Side-chain replacements in a minibinder for a DUF4783 protein

The target is a DUF4783 domain-containing protein from a Saprospiraceae bacterium.

Target sequence: MMSNAFYTLKLTFVSLFLLFVTSSNAQTESGFFNALKNNDASGLQMYLQDQVDLCIIDNQQILLKKVALDKISDFLSTNKITNIEVMHKGASKDKSSQYKVAKITTSNGPFRFFVYSTSQEMGPKSVKEIRIDKF

Starting minibinder: SRYTGKGYDVEVLEVELFEEDDDLGLLRVVVRVNGDPKEKTAYFPYDIKKGEIIRDMEPYKMGKISDDLLEVIADAGEEAYAAQ

A model of the two together, with the target as the first chain:
């Protein structure tokens, strides 16, 4: 009787631990895109380097992080995102950098969202280049 | 390295291969064109096994880059990467 209760408690802990670990990893990988999907330009701030090479359509500028956020905010104010699908992702051979290409569905049609980060994951202060163009 | 074509003088500043899988990559190429200090960056789909840019796939470019200039950048970047 007591032995069965002990094994049941162990199984419950293992299942909960697996769910927690999976959820934590998913949140880390999707933090940038989760902010973007919610049209939350300020939520992108922690991911940007101090200067970002930002290209919206054909307008390319190397900008301080705060100015880049303002321009992204302006884009999102007129192009509300309703869905994001990551189409391509890859890493450098030494895994010091990575890219992702996403299709963002907006109120004004689809756009291609390109992001390049100088880290193995999209973590704090890692994003160096962003490009948004027509799909 | 320097590369000339179609009236452009292209100096390759950086090349970097990203691998999506064993067959498909993306080659990042940063250049200076005709001595302009404003660098240009383009990303070219890359066939890892053949060791060449996939010319019938659309590149990703930072800013306005003509098709002629893109072709020269692709040639320059492919050559610079092969020389590493």
């Amino acid at each position: 009787m007591m032995s069965n209760a002990f094994y049941t408690l162990k199984l419950t802990f293992v299942s909960l631990f697996l769910l927690f670990v999976t959820s934590s990893n998913a949140q880390t990988e999707s933090g940038f895109f989760n902010a973007l999907k919610n049209n939350d330009a300020s939520g992108l701030q922690m991911y940007l380097q101090d200067q970002v090479d930002l290209c919206i359509i054909d307008n390319q500028q190397i900008l301080l992080k705060k100015v880049a956020l303002d321009k992204i905010s302006d884009f999102l104010s007129t192009n509300k995102i309703t869905n994001i699908e990551v189409m391509h992702k890859g890493a450098s051979k030494d895994k010091s950098s990575q890219y992702k290409v996403a299709k963002i569905t907006t109120s004004n049609g689809p756009f291609r969202f390109f992001v390049y980060s100088t880290s193995q994951e999209m973590g704090p202060k890692s994003v160096k280049e962003i490009r948004i163009d027509k799909f | 390295s320097r590369y000339t074509g179609k009236g452009y003088d292209v100096e390759v500043l950086e090349v970097e291969l990203f691998e999506e899988d064993d067959d498909l990559g993306l080659l990042r190429v940063v250049v200076r064109v005709n001595g302009d200090p404003k660098e240009k960056t383009a990303y070219f789909p890359y066939d890892i096994k053949k060791g060449e840019i996939i010319r019938d796939m659309e590149p990703y470019k930072m800013g306005k880059i003509s098709d002629d200039l893109l072709e020269v950048i692709a040639d320059a970047g492919e050559e610079a990467y092969a020389a590493q």

All structures and binding effects here come from computation, not measurement.

Step 1. Does predicted binding go up, go down or stay flat after L26Y/Y43N/Y60H?

Result: Down, sharply. In the parent (the best design so far), Leu26 rests on the target's Tyr99, Tyr43 meets its Phe114 and Glu129, and Tyr60 covers its Val101, Arg112 and Phe114. The variant has no reliable pose. Shrinking two aromatics may strip this hydrophobic patch of its cover.

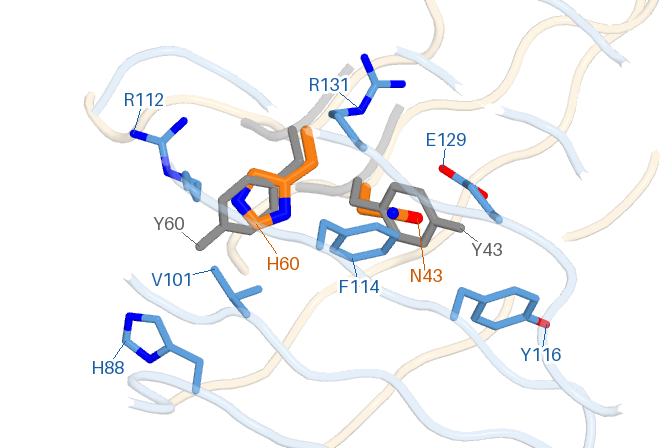
Y60H and Y43N near target Val101, Arg112, Phe114 and Glu129, with old side chains gray, new ones orange and target residues blue. Here and below, any dashes link polar atoms that lie close in one sampled model; the text follows the consensus of the predictions, so the two can differ.

Step 2. Can E16H/E20Y out-bind the parent in the model?

Result: No, it falls far short. The parent's Glu16 hydrogen-bonds to target Ser97 and Tyr116, and its Glu20 to target His88. Rings may be poor substitutes for these flexible carboxylates, though the variant's placement is too uncertain to tell.

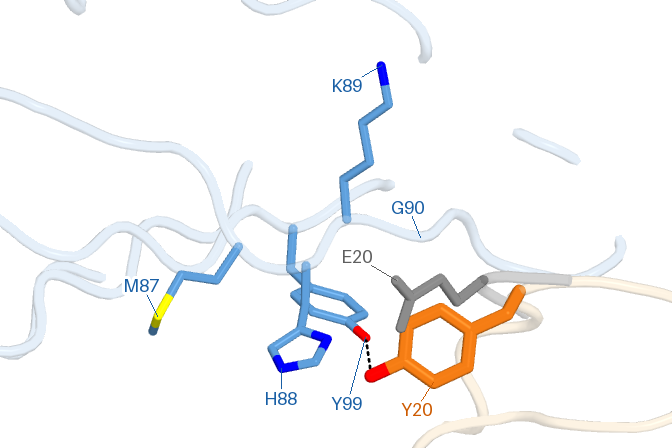
E20Y beside target His88, Lys89 and Tyr99.

Step 3. Could E14K/M62F/Y81W cost the binder some of its predicted grip?

Result: No, the grip tightens, and this becomes the parent. On binder strand 6, Met62 touched target Asp53, Cys55 and Arg131. The broader Phe62 also reaches Gln60, Phe114, Glu129 and Ile130. Lys14 and Trp81 make no lasting target contact, so the ring is the likeliest cause, although it is not tested alone.

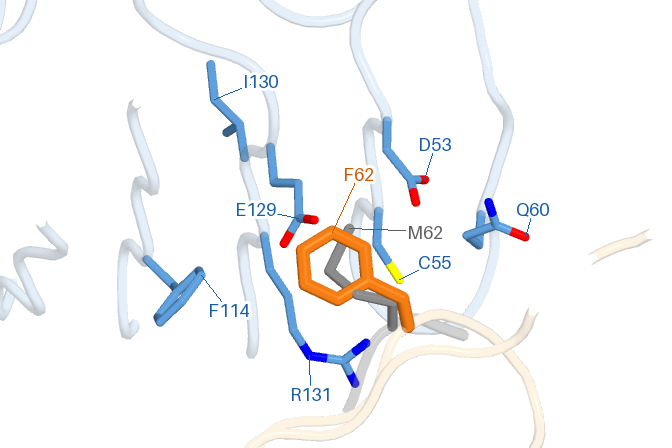
M62F among target Asp53, Cys55, Phe114, Ile130 and Arg131.

Step 4. Is the modelled binding improved by Y43W/F62S?

Result: It appears so, and both replacements carry forward. On binder strand 4, Trp43 keeps tyrosine's contact with target Phe114 and hydrogen bond to Glu129, while extending to Tyr99 and Tyr116. Ser62 touches only target Gln60. The larger indole plausibly outweighs the packing lost at 62.

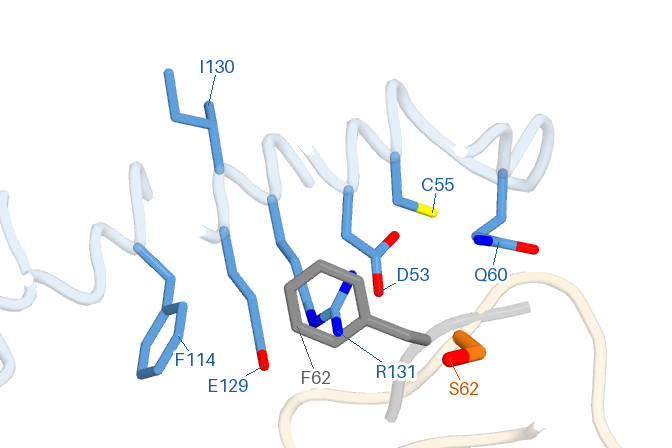
F62S near target Cys55, Gln60 and Ile130.

Step 5. Which way does predicted binding move with E19L/L26H?

Result: Steeply downward. Leu19 keeps the backbone hydrogen bond to target Ala91. His26 still packs against target Tyr99 and now hydrogen-bonds to it, as does the binder's Glu20. These contacts don't explain the drop, though burying a polar ring in place of leucine could be costly.

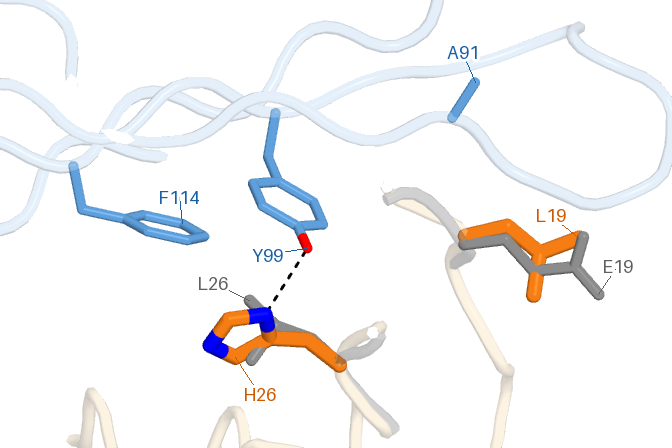
E19L and L26H with target Ala91 and Tyr99.

Step 6. Up, down or flat: where does F18W/K61R leave computed binding?

Result: Far down, with no dependable pose. On binder strand 2, Phe18 nestles among target Ala91, Ser92, Ser97, Gln98, Tyr99 and Tyr116, while Lys61 only grazes target Cys55 and Arg131. Tryptophan may be too bulky at 18, but the arginine could share the blame.

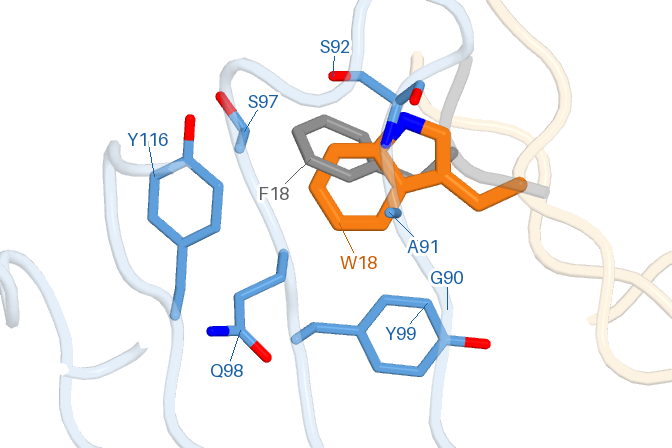
F18W among target Ala91, Ser97, Tyr99 and Tyr116.

Step 7. Is W43Y/S62M expected to out-bind the parent?

Result: No, it falls short. Met62 recovers contact with target Asp53, Cys55 and Arg131, but Tyr43 gives up target Tyr99 and Tyr116. As in step 4, the indole seems worth more than extra packing at 62.

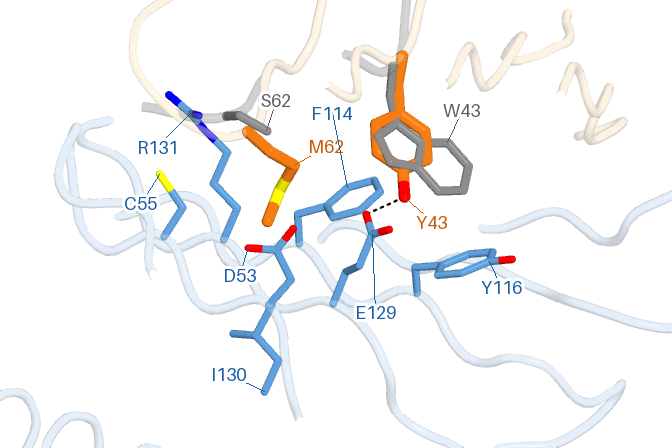
W43Y and S62M near target Cys55, Phe114, Tyr116 and Glu129.

Step 8. Could F18M/E19L/E58Q loosen the modelled grip?

Result: No, it stays about the same, and the parent stands. Met18 meets the same target residues as phenylalanine, suggesting that this site does not require a ring. Leu19 keeps its backbone bond and adds contact with target Lys93, while Gln58 loses a faint touch on target Arg112. Leu19 being tolerated here casts suspicion on His26 in step 5.

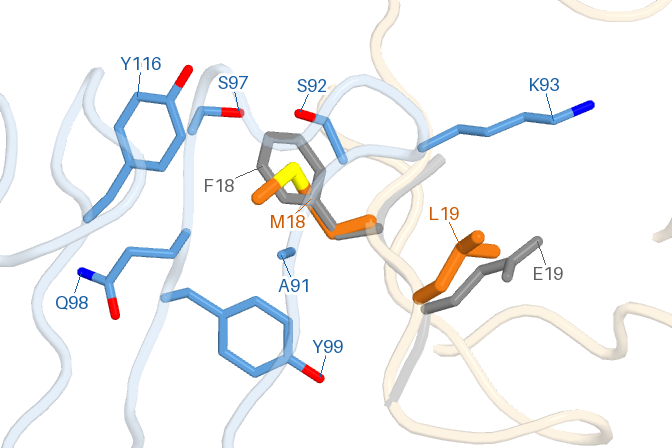
F18M and E19L beside target Ala91, Lys93, Tyr99 and Tyr116.

Step 9. Does F18L/E19D/G77A improve the binder?

Result: It appears not; predicted binding worsens. Leu18 keeps phenylalanine's partners, Asp19 still pairs with target Ala91, and Ala77 in the binder's helix has no stable target contact. The contacts offer no explanation, although aspartate generally suits a strand less well than glutamate.

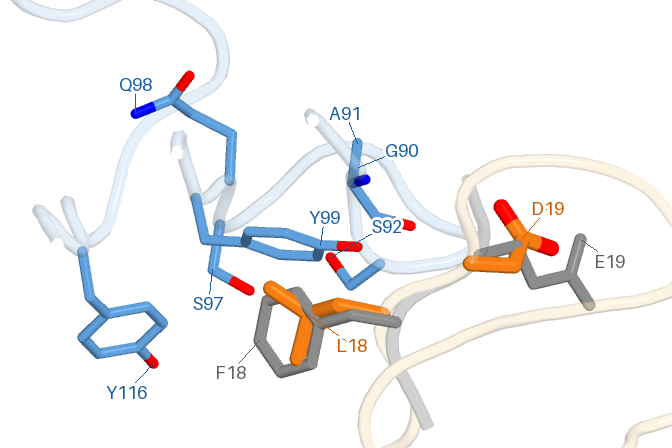
F18L and E19D near target Ala91, Ser92 and Tyr99.

Step 10. In which direction, if any, does F18L/W43F shift computed binding?

Result: There is no clear shift, so the parent stays. Leu18 holds its site apart from target Ser92. Phe43 loses target Tyr99 and the hydrogen bond to Glu129 but still packs against Phe114, Tyr116 and Glu129. The binder's Glu16 and Arg28 gain hydrogen bonds to target Tyr116, which may compensate.

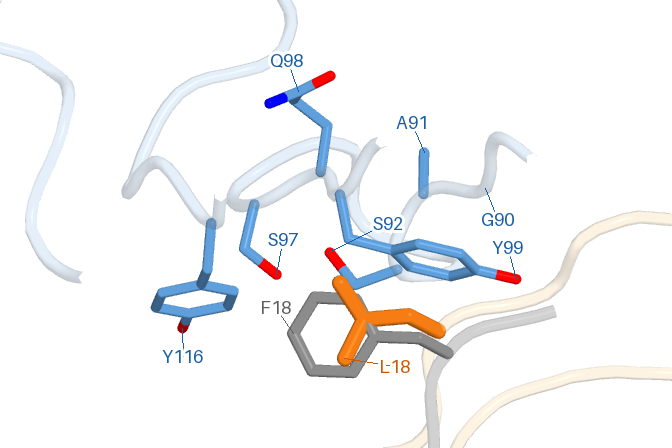
F18L with target Ala91, Ser92, Tyr99 and Tyr116.

Step 11. Is predicted binding up, down or flat after F18L/S62F?

Result: Up, giving a new parent. Where Ser62 touched only target Gln60, Phe62 again spreads across Asp53, Cys55, Phe114, Glu129, Ile130 and Arg131 as well, now alongside the binder's Trp43. Leu18 preserves the old packing, and the binder's Glu16 and Arg28 gain hydrogen bonds to target Tyr116. The restored ring probably helps, but neither replacement is isolated.

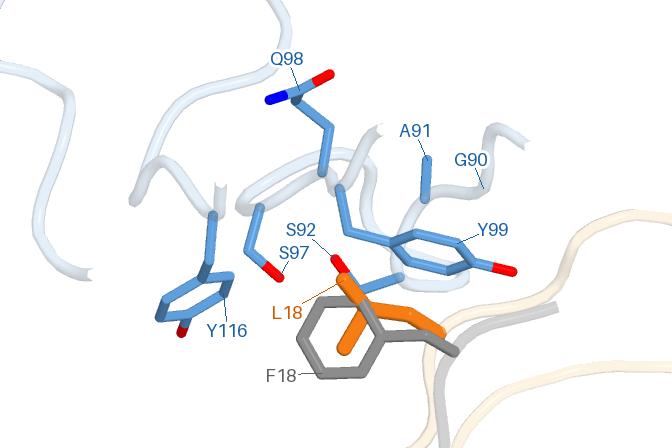
F18L among target Ala91, Ser97, Gln98, Tyr99 and Tyr116.

Step 12. Can E19I/R28I beat the parent's modelled binding?

Result: No, it trails badly and cannot be placed with confidence. On binder strand 3, Arg28 formed a salt bridge with target Glu129 and a hydrogen bond to Tyr116, and isoleucine can make neither. Position 19 binds target Ala91 through its backbone, so losing the arginine is the likelier problem.

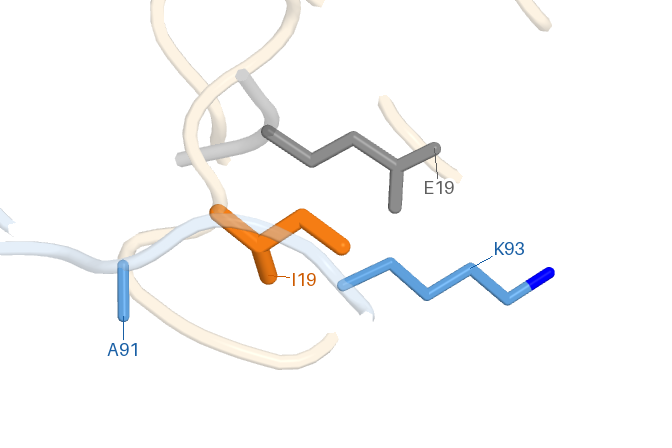
E19I beside target Ala91 and Lys93.

Step 13. Could L18V/E19L weaken the predicted hold on the target?

Result: Yes, greatly. Leu19 keeps its backbone bond, but Val18 touches only target Gly90, Ala91 and Tyr99, giving up Ser92, Ser97, Gln98 and Tyr116. The binder's Arg28 also loses its hydrogen bond to target Tyr116. Valine seems too short for a site that leucine, methionine and phenylalanine can span.

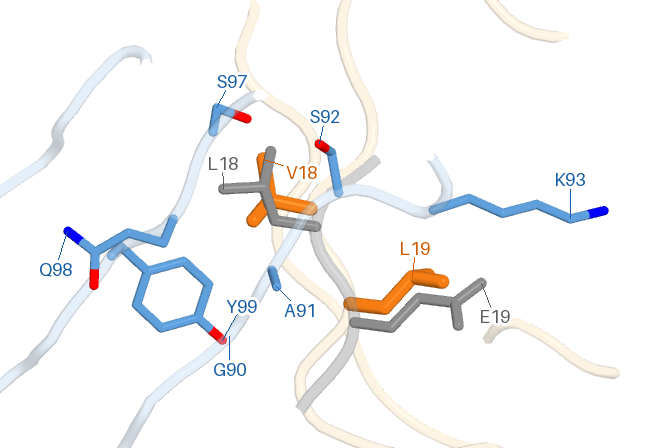
L18V and E19L near target Gly90, Ala91, Lys93 and Tyr99.

Step 14. Is the binder improved by R28D/F62R?

Result: It appears not; computed binding is much worse. Asp28 loses arginine's hold on target Tyr116 and Glu129. Arg62 forms salt bridges with target Asp53 and Glu129, but sits close to the like-charged Arg131 and abandons Cys55, Phe114 and Ile130. The new ion pairs apparently cannot cover these losses.

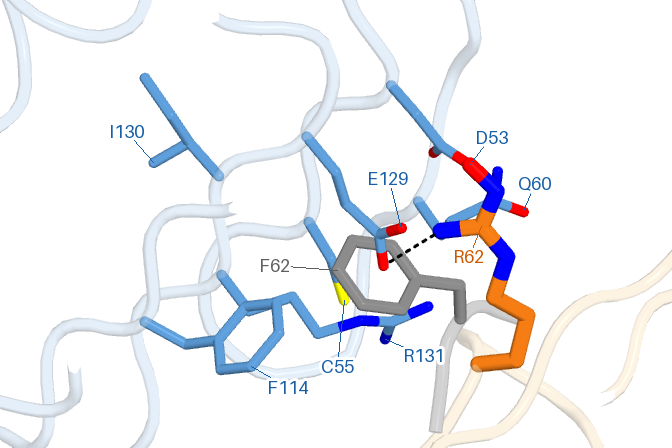
F62R among target Asp53, Gln60, Glu129 and Arg131.

Step 15. Which direction does predicted binding take with E16K/R28H/G63N?

Result: Downward, by a wide margin. Lys16 trades hydrogen bonds with target Ser97 and Tyr116 for links to Asp94 and Ser96. His28 still touches target Tyr116 but loses the Glu129 salt bridge. Asn63, in a binder loop, bonds to target Asp58, while the neighbouring Phe62 slips off target Asp53 and Cys55. New peripheral bonds seem a poor exchange for the central ones.

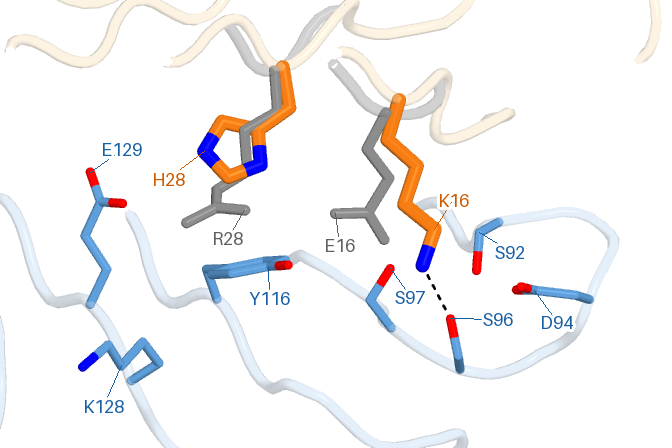
E16K and R28H with target Asp94, Ser96, Tyr116 and Glu129.

Step 16. Does Y60F/F62M send modelled binding up, down or nowhere?

Result: Down. Phe60 keeps tyrosine's contacts with target Val101, Arg112 and Phe114, whereas Met62 retreats to target Asp53, Cys55 and Arg131. This mirrors step 3 and points to the ring at 62, though the missing hydroxyl at 60 may also matter.

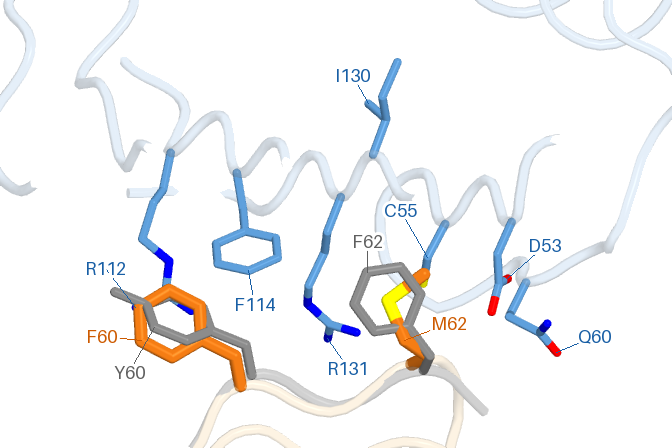
F62M and Y60F near target Cys55, Arg112, Phe114 and Arg131.

The best design comes from step 11. It carries E14K/F18L/Y43W/M62F/Y81W, has a confidently modelled interface, and is predicted to bind far better than the start.

Final sequence: SRYTGKGYDVEVLKVELLEEDDDLGLLRVVVRVNGDPKEKTAWFPYDIKKGEIIRDMEPYKFGKISDDLLEVIADAGEEAWAAQ

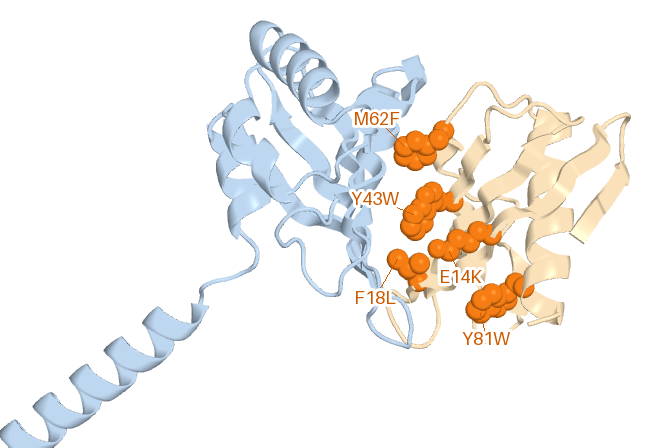
The final complex, with the target pale blue, the binder pale orange and side chains that differ from the start as orange spheres.

The predictions favor a binder that covers the target's strands with large hydrophobic side chains: tryptophan at 43 against target Tyr99, Phe114 and Tyr116, and phenylalanine at 62 against target Cys55, Phe114 and Ile130. Binder position 18 accepts leucine, methionine or phenylalanine, while Leu26 and Tyr60 complete the packing.

They also favor keeping the binder's polar anchors: Arg28 for target Glu129 and Tyr116, Glu16 for target Ser97 and Tyr116, and Glu20 for target His88. Backbone hydrogen bonds tie binder position 19 to target Ala91 and position 61 to target Arg131.

The choices to avoid, each seen only alongside other replacements, are valine or tryptophan at 18, aspartate at 19, tyrosine or histidine at 26, asparagine at 43, histidine at 60, arginine at 62, and removing Glu16, Glu20 or Arg28. In these models, new polar contacts do not make up for disturbing that core.